Designing a minibinder against tagatose-bisphosphate aldolase

The target is a bacterial tagatose-bisphosphate aldolase, an enzyme of sugar metabolism. The site spans several helices and a loop near the end of the chain shown.

Target sequence: MIPLEIKDYLNKALKEGWALPHFNVSDAVTLRGICETAKELKSPLMIGTSEGERNFIGLRQAVAMARAYHEEYNLSIFLNADHHRSVSAAQEAINAGYDSVHIDLSAAQLEENIKSTKEVVEYARQMSNVKGQMSKISVEGEVGYLVTESSKIYKEVIEIPPESLTRPEEAARFVKETGVNRFAPAVGNLHGISANAPKLDFERIKAIRKAIGNEVALVLHGGSGIPDDQIREAIKCGINNVHINTELRVAYAEALRKFLAEHPDETTPYKFFASVIEAVRQKTAEKIILFGSVHRI

Starting binder, 85 residues: MSVEEDYRLLAEYLMEFAANEGRSEEERDEALRRIVAVFERLVENDPDPDSVAYIMLAAVRYVPDLSREFAESHLSRLREEQAAQ

At this site the target presents nonpolar Leu41, Ala285, Ile289, Leu290 and Val294 among charged residues such as Glu40, Asp228, Arg232, Arg281, Glu286 and Arg296. The binder faces them with its first and third helices. Nothing here is measured in an assay: all structures and effects on binding are computed. Each candidate makes substitutions in the current lead, the best binder so far, and is compared with it.

1. Weaker or stronger in prediction: the binder with Glu16Gln and Tyr62Asn? Result: Much weaker. In the starting binder, Tyr62 on helix 3 rests against target Glu286 and Ile289, while Glu16 on helix 1 only grazes target Arg232. The candidate has no reliable placement on the target. Losing the aromatic ring is a plausible cause, though the two effects cannot be separated.

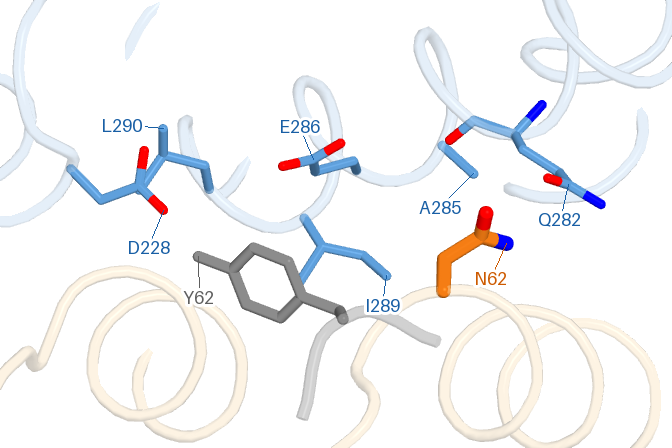
Tyr62Asn near target Glu286 and Ile289, with the old side chain gray, the new one orange and target residues blue. The close-ups each come from a single predicted structure, whose polar contacts are dashed; the text follows the consensus of the predictions, so the two can differ.

2. What is the expected binding outcome of Glu4Gln with Arg8Tyr? Result: Probably unchanged binding. Both new helix 1 side chains hydrogen-bond to the backbone of target His295, which Glu4 hardly reaches. Tyr8 keeps the contact with target Arg296 and removes a positive charge close to it and to target Lys12. These apparent gains bring no clear benefit, for reasons the contacts do not reveal, and neither substitution is kept.

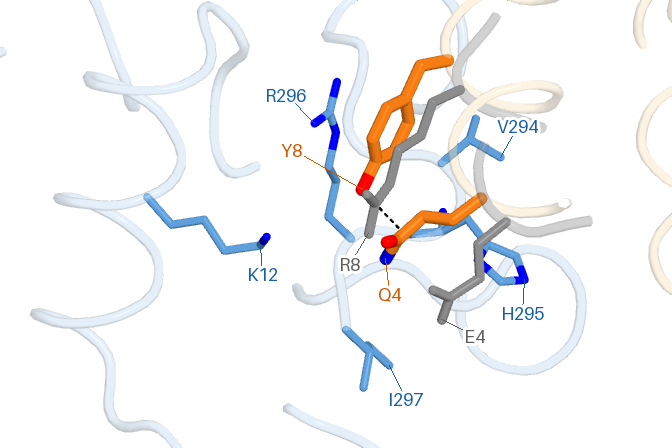
Arg8Tyr and Glu4Gln beside target Lys12, His295 and Arg296.

3. Hypothetically, would Tyr7Gln with Arg8Glu make this binder worse at binding the target or better? Result: Far worse, by prediction. Binder Tyr7, on helix 1, lies against target Val294 and His295. Glutamate at position 8 might seem to suit target Lys12 and Arg296, yet no dependable complex emerges. Any charge benefit may be outweighed by losing the neighbouring ring.

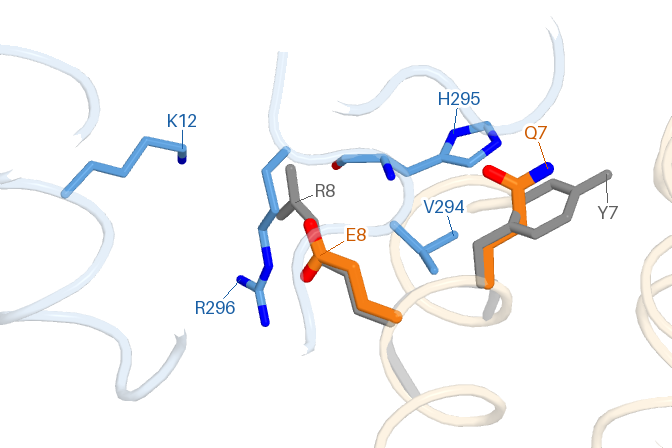
Arg8Glu and Tyr7Gln, laid onto the earlier design's pose, near target Lys12, Val294, His295 and Arg296.

4. Is the candidate with Met15Glu and Asp48Tyr predicted to be a stronger binder? Result: No, a much weaker one. Met15 on binder helix 1 touches target Arg232, Leu290 and Gly292, and Asp48 in a binder loop forms a salt bridge with target Lys42. The new arrangement is uncertain. Putting a charge beside a leucine and removing the salt bridge could each be costly.

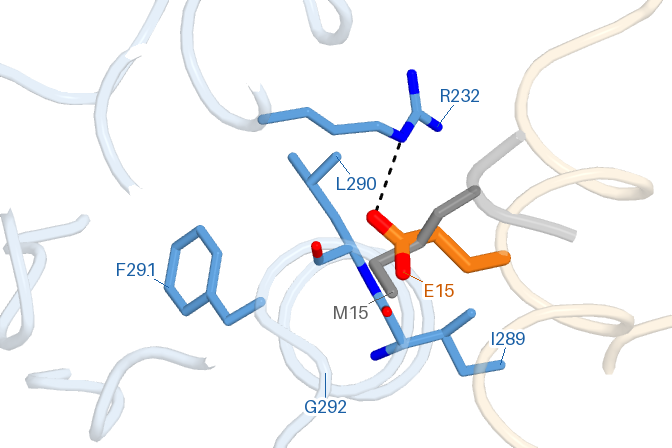
Met15Glu near target Arg232, Leu290 and Gly292.

5. Weaker or stronger, as modelled: the binder with Arg8Asp and Tyr62Lys? Result: Much weaker. The new charges look complementary, since binder position 8 meets target Arg296 and position 62 meets target Glu286. However, the candidate finds no convincing fit. Tyr62 also covers target Ile289, a job that flexible, charged lysine may do poorly.

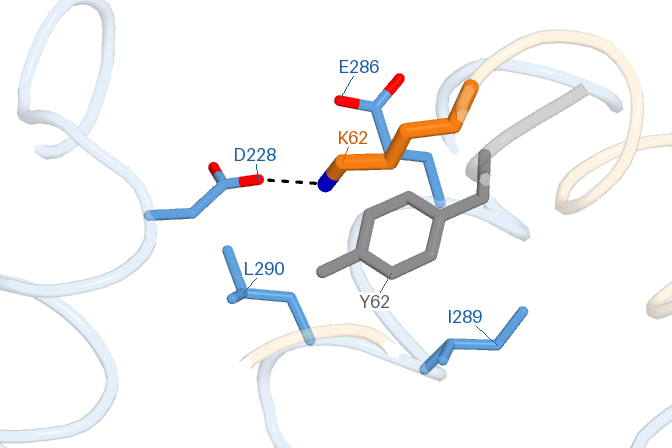
Tyr62Lys beside target Asp228, Glu286 and Ile289.

6. What is the expected binding outcome of Met15Glu with Tyr54His? Result: Probably greatly diminished binding. Tyr54 on binder helix 3 sits against target Thr37, Glu40, Leu41 and Arg281, hydrogen-bonding to the threonine. Histidine is smaller and more polar, while glutamate puts a charge where Met15 meets target Leu290. The new contacts are unresolved, but packing may suffer on both helices.

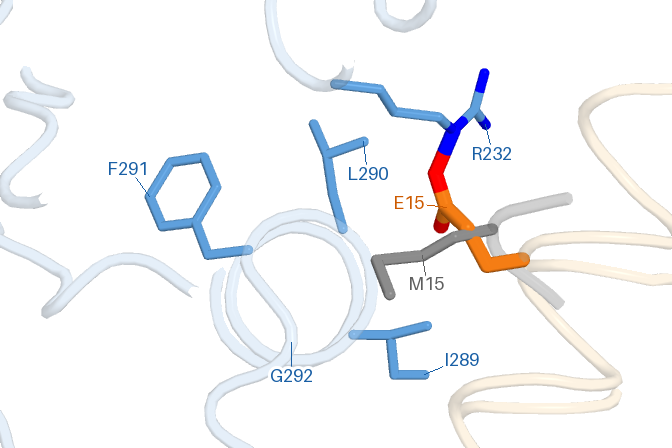
Met15Glu with target Arg232, Ile289 and Leu290.

7. Would Tyr7Phe with Tyr54Gln make predicted binding worse or better? Result: Far worse. Phenylalanine retains the ring that meets target Val294 and His295, dropping only the hydroxyl. Glutamine replaces the ring beside target Leu41 with a polar amide. That is the larger chemical change, but no trustworthy structure emerges, and either substitution could be responsible.

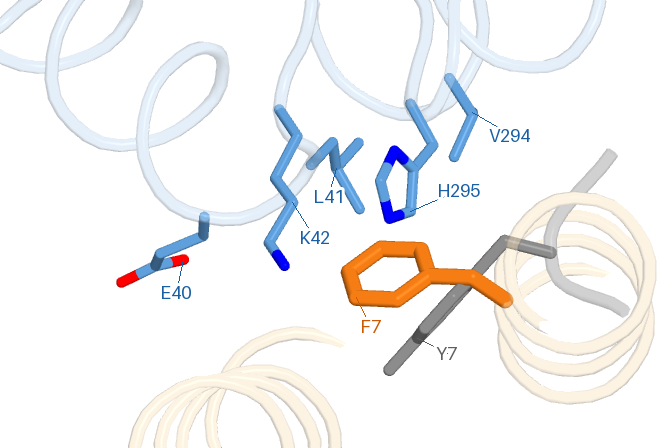
Tyr7Phe near target Leu41, Val294 and His295.

8. Is the candidate with Tyr7Phe and Leu14Tyr expected to bind more strongly? Result: No, far more weakly. Leu14 on binder helix 1 makes only glancing contact with target Ile289, and a bulkier tyrosine may not fit there. Position 7 again loses its hydroxyl. The binder cannot be placed with confidence, so crowding remains a guess.

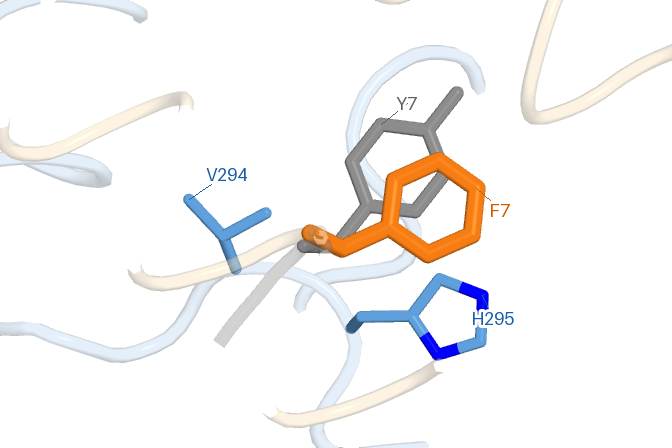
Tyr7Phe beside target Val294 and His295.

9. Weaker or stronger in prediction: the binder with Tyr7Phe and Glu16Leu? Result: Weaker. Binder Glu16 only brushes target Arg232, although leucine would remove any attraction between their charges. The bound geometry is again uncertain. Every candidate containing Tyr7Phe loses ground, suggesting that the hydroxyl matters, but each also carries another substitution.

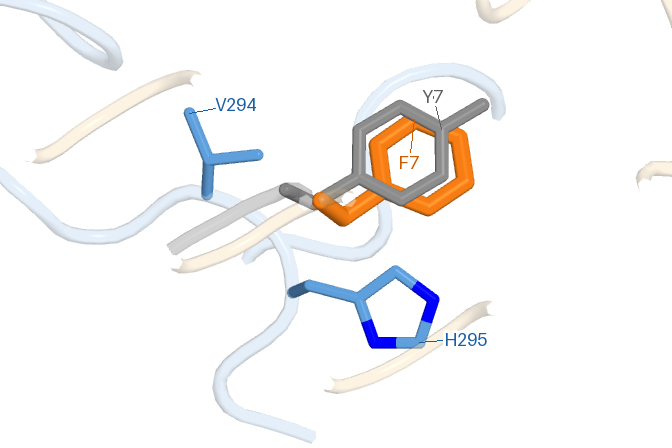
Tyr7Phe with the target's Val294 and His295.

10. What is the expected binding outcome of Ala11Leu with Tyr54Asp? Result: Probably sharply diminished binding. Small Ala11 on binder helix 1 fits against target Val294, where leucine may be too large. Aspartate at position 54 removes a broad packing surface and puts negative charge near target Glu40. Either could explain why no well-defined complex appears.

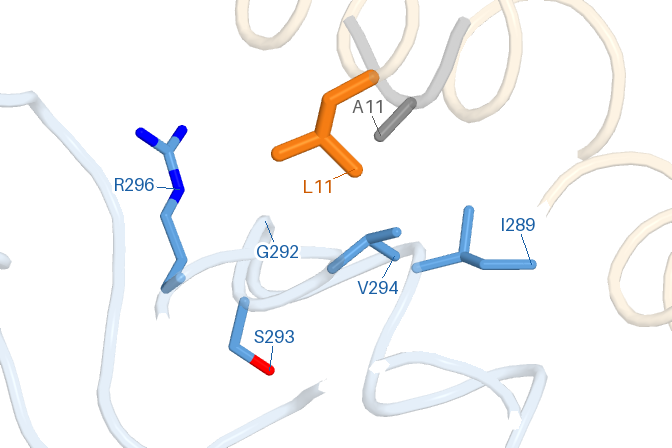
Ala11Leu near target Ile289 and Val294.

11. Hypothetically, would Met15Leu with Tyr62Phe make binding worse or better? Result: Better, by prediction. Binder Leu15 retains contact with target Arg232 and Leu290 and trades Gly292 for Ile289. Phe62 lies against target Glu286 and Ile289 as tyrosine does, so that packing needs no hydroxyl. Elsewhere, binder Glu4 settles against target His295, binder Ser51 gains a hydrogen bond to target Glu40, and the backbone of binder Leu57 gains one to target Gln282. A better nonpolar fit may underlie the improvement, though neither substitution can be credited alone. Both carry forward into the current lead.

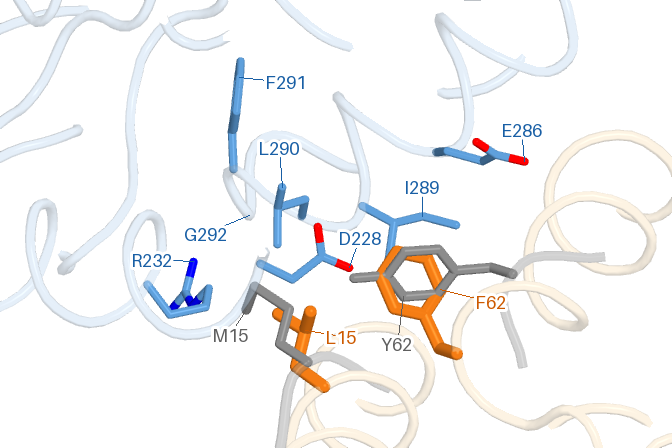
Met15Leu and Tyr62Phe with target Arg232, Glu286, Ile289 and Leu290.

12. Is the candidate with Glu4Ala and Tyr54Leu a stronger binder in the model? Result: Yes, stronger. Binder Ala4 still touches target His295. Leu54 gives up the hydrogen bond that Tyr54 makes to target Arg281 in the current lead, but keeps the packing with target Thr37, Glu40, Leu41 and Arg281 and adds Ala285. Binder Ser51 moves against target Glu40, while binder Leu15 loses contact with target Ile289. Nonpolar fit may matter more than hydrogen bonding at position 54, although Ala4 could contribute too. This candidate becomes the current lead.

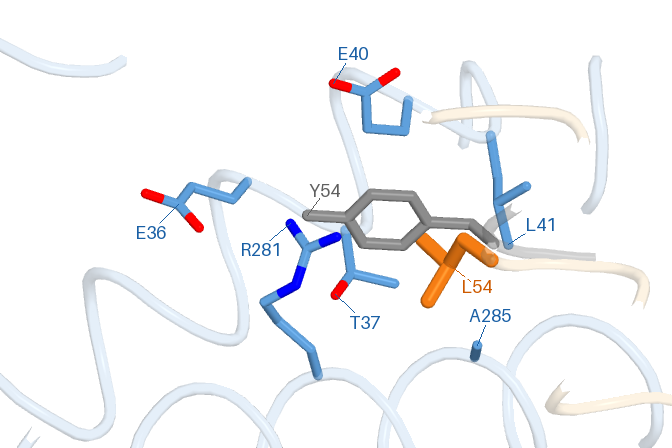
Tyr54Leu among target Thr37, Glu40, Leu41, Arg281 and Ala285.

13. Weaker or stronger, as computed: the binder with Leu15Ile and Ala59Gln? Result: Much weaker. Isoleucine keeps nonpolar character beside target Arg232 and Leu290, but branches closer to the backbone. Ala59 on binder helix 3 scarcely reaches target Ile289, and glutamine there needs more room and polar partners. No reliable complex is available to show which change interferes.

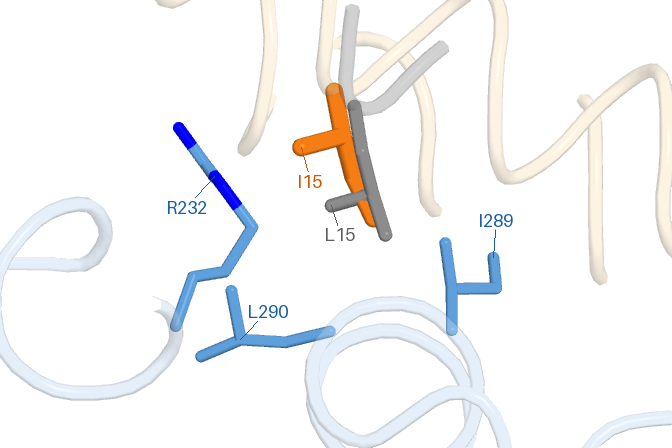
Leu15Ile near target Arg232, Ile289 and Leu290.

14. What is the expected binding outcome of Tyr7Leu with Leu54Gln? Result: Probably greatly diminished binding. The binder loses its ring against target Val294 and His295, and its leucine beside target Leu41 and Ala285 becomes polar. Its placement is uncertain. The outcome fits a preference for a large hydrophobic surface at position 54, though position 7 may share the blame.

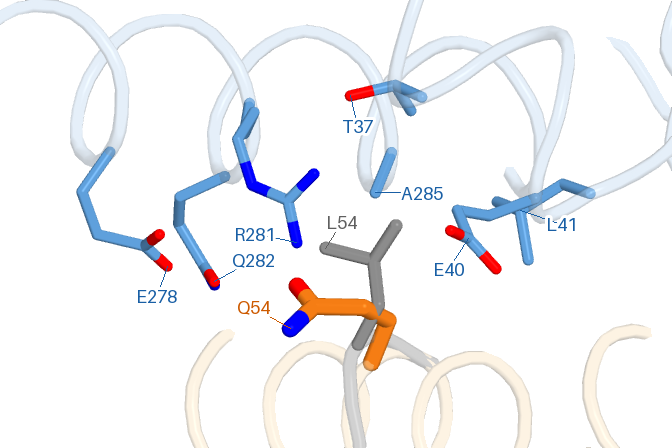
Leu54Gln, laid onto the earlier design's pose, near target Leu41, Arg281 and Ala285.

15. Would Leu57Gln with Arg61Tyr make modelled binding worse or better? Result: Neither better nor worse. Position 57 on binder helix 3 bonds to target Gln282 through its backbone, and glutamine preserves this. In the current lead, Arg61 forms salt bridges with target Asp228 and Glu286 but sits near positive target Lys283 and Lys287. Tyr61 instead rests on both acidic residues and hydrogen-bonds to Asp228, while binder Leu15 regains target Ile289. Lost attraction may be balanced by new contacts and relieved repulsion. Neither substitution is kept.

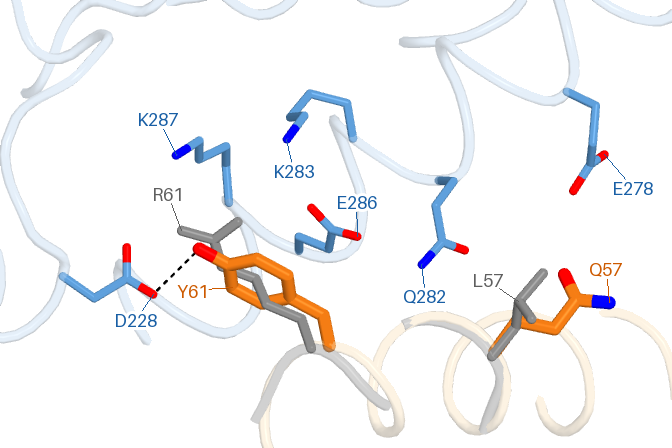
Arg61Tyr and Leu57Gln with target Asp228, Gln282 and Glu286.

16. Is the candidate with Leu15Ile and Asp65Glu a stronger binder? Result: No, it is predicted to bind about as well. Binder Ile15 keeps target Arg232 and Leu290 and adds Ile289. Position 65, in a binder loop, has no lasting contact with the target before or after. Isoleucine thus appears tolerated, pointing to Ala59Gln as the likelier problem in candidate 13. The current lead stays.

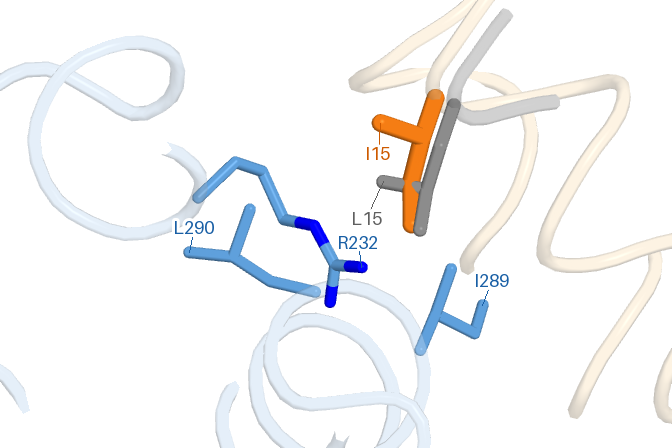
Leu15Ile beside target Arg232, Ile289 and Leu290.

17. Weaker or stronger in prediction: the binder with Ala11Tyr and Arg61Asp? Result: Much weaker. In the current lead, Ala11 lightly touches target Ile289 and Val294, where tyrosine may crowd the interface. Aspartate at position 61 would replace the salt bridges to target Asp228 and Glu286 with repulsion. Both explanations are inferences, since the candidate has no dependable bound structure.

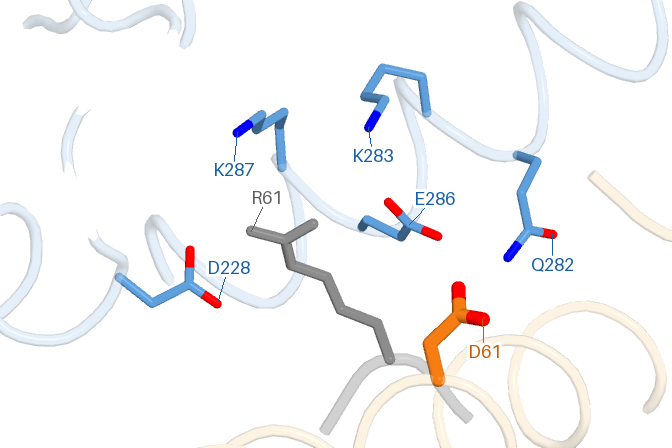
Arg61Asp, laid onto the earlier design's pose, near target Asp228 and Glu286.

The best design overall is candidate 12, which carries Glu4Ala, Met15Leu, Tyr54Leu and Tyr62Phe. It is predicted to bind far better than the starting binder, and its interface is modelled with confidence.

Final sequence: MSVAEDYRLLAEYLLEFAANEGRSEEERDEALRRIVAVFERLVENDPDPDSVALIMLAAVRFVPDLSREFAESHLSRLREEQAAQ

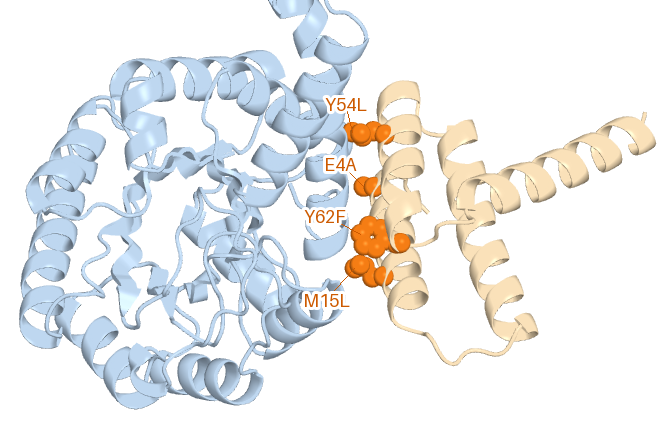
The whole final complex, with the target pale blue, the binder pale orange and side chains that differ from the start as orange spheres.

The predictions favor a binder that covers this target's nonpolar residues with two helices. On helix 3, they favor leucine at position 54, against target Leu41 and Ala285, and phenylalanine at 62, against target Glu286, Ile289 and Leu290. Binder Ile55 and Ala58 add to that packing. On helix 1, they favor leucine or isoleucine at 15, beside target Arg232 and Leu290, and retaining Tyr7 against target Val294 and His295.

Around this core, binder Ser51 hydrogen-bonds to target Glu40, and the backbone at position 57 to target Gln282. Other edge positions allow some choice: arginine or tyrosine appears acceptable at binder positions 8 and 61, and alanine suffices at 4. Extra hydrogen bonds at the edge need not improve predicted binding.

The predictions disfavor replacing binder residues 7, 15, 54 or 62 with strongly polar or charged side chains, adding bulk at 11, 14 or 59, and placing acids at 8 or 61. Because every candidate combines substitutions, these preferences remain inferences, best supported where different pairings agree.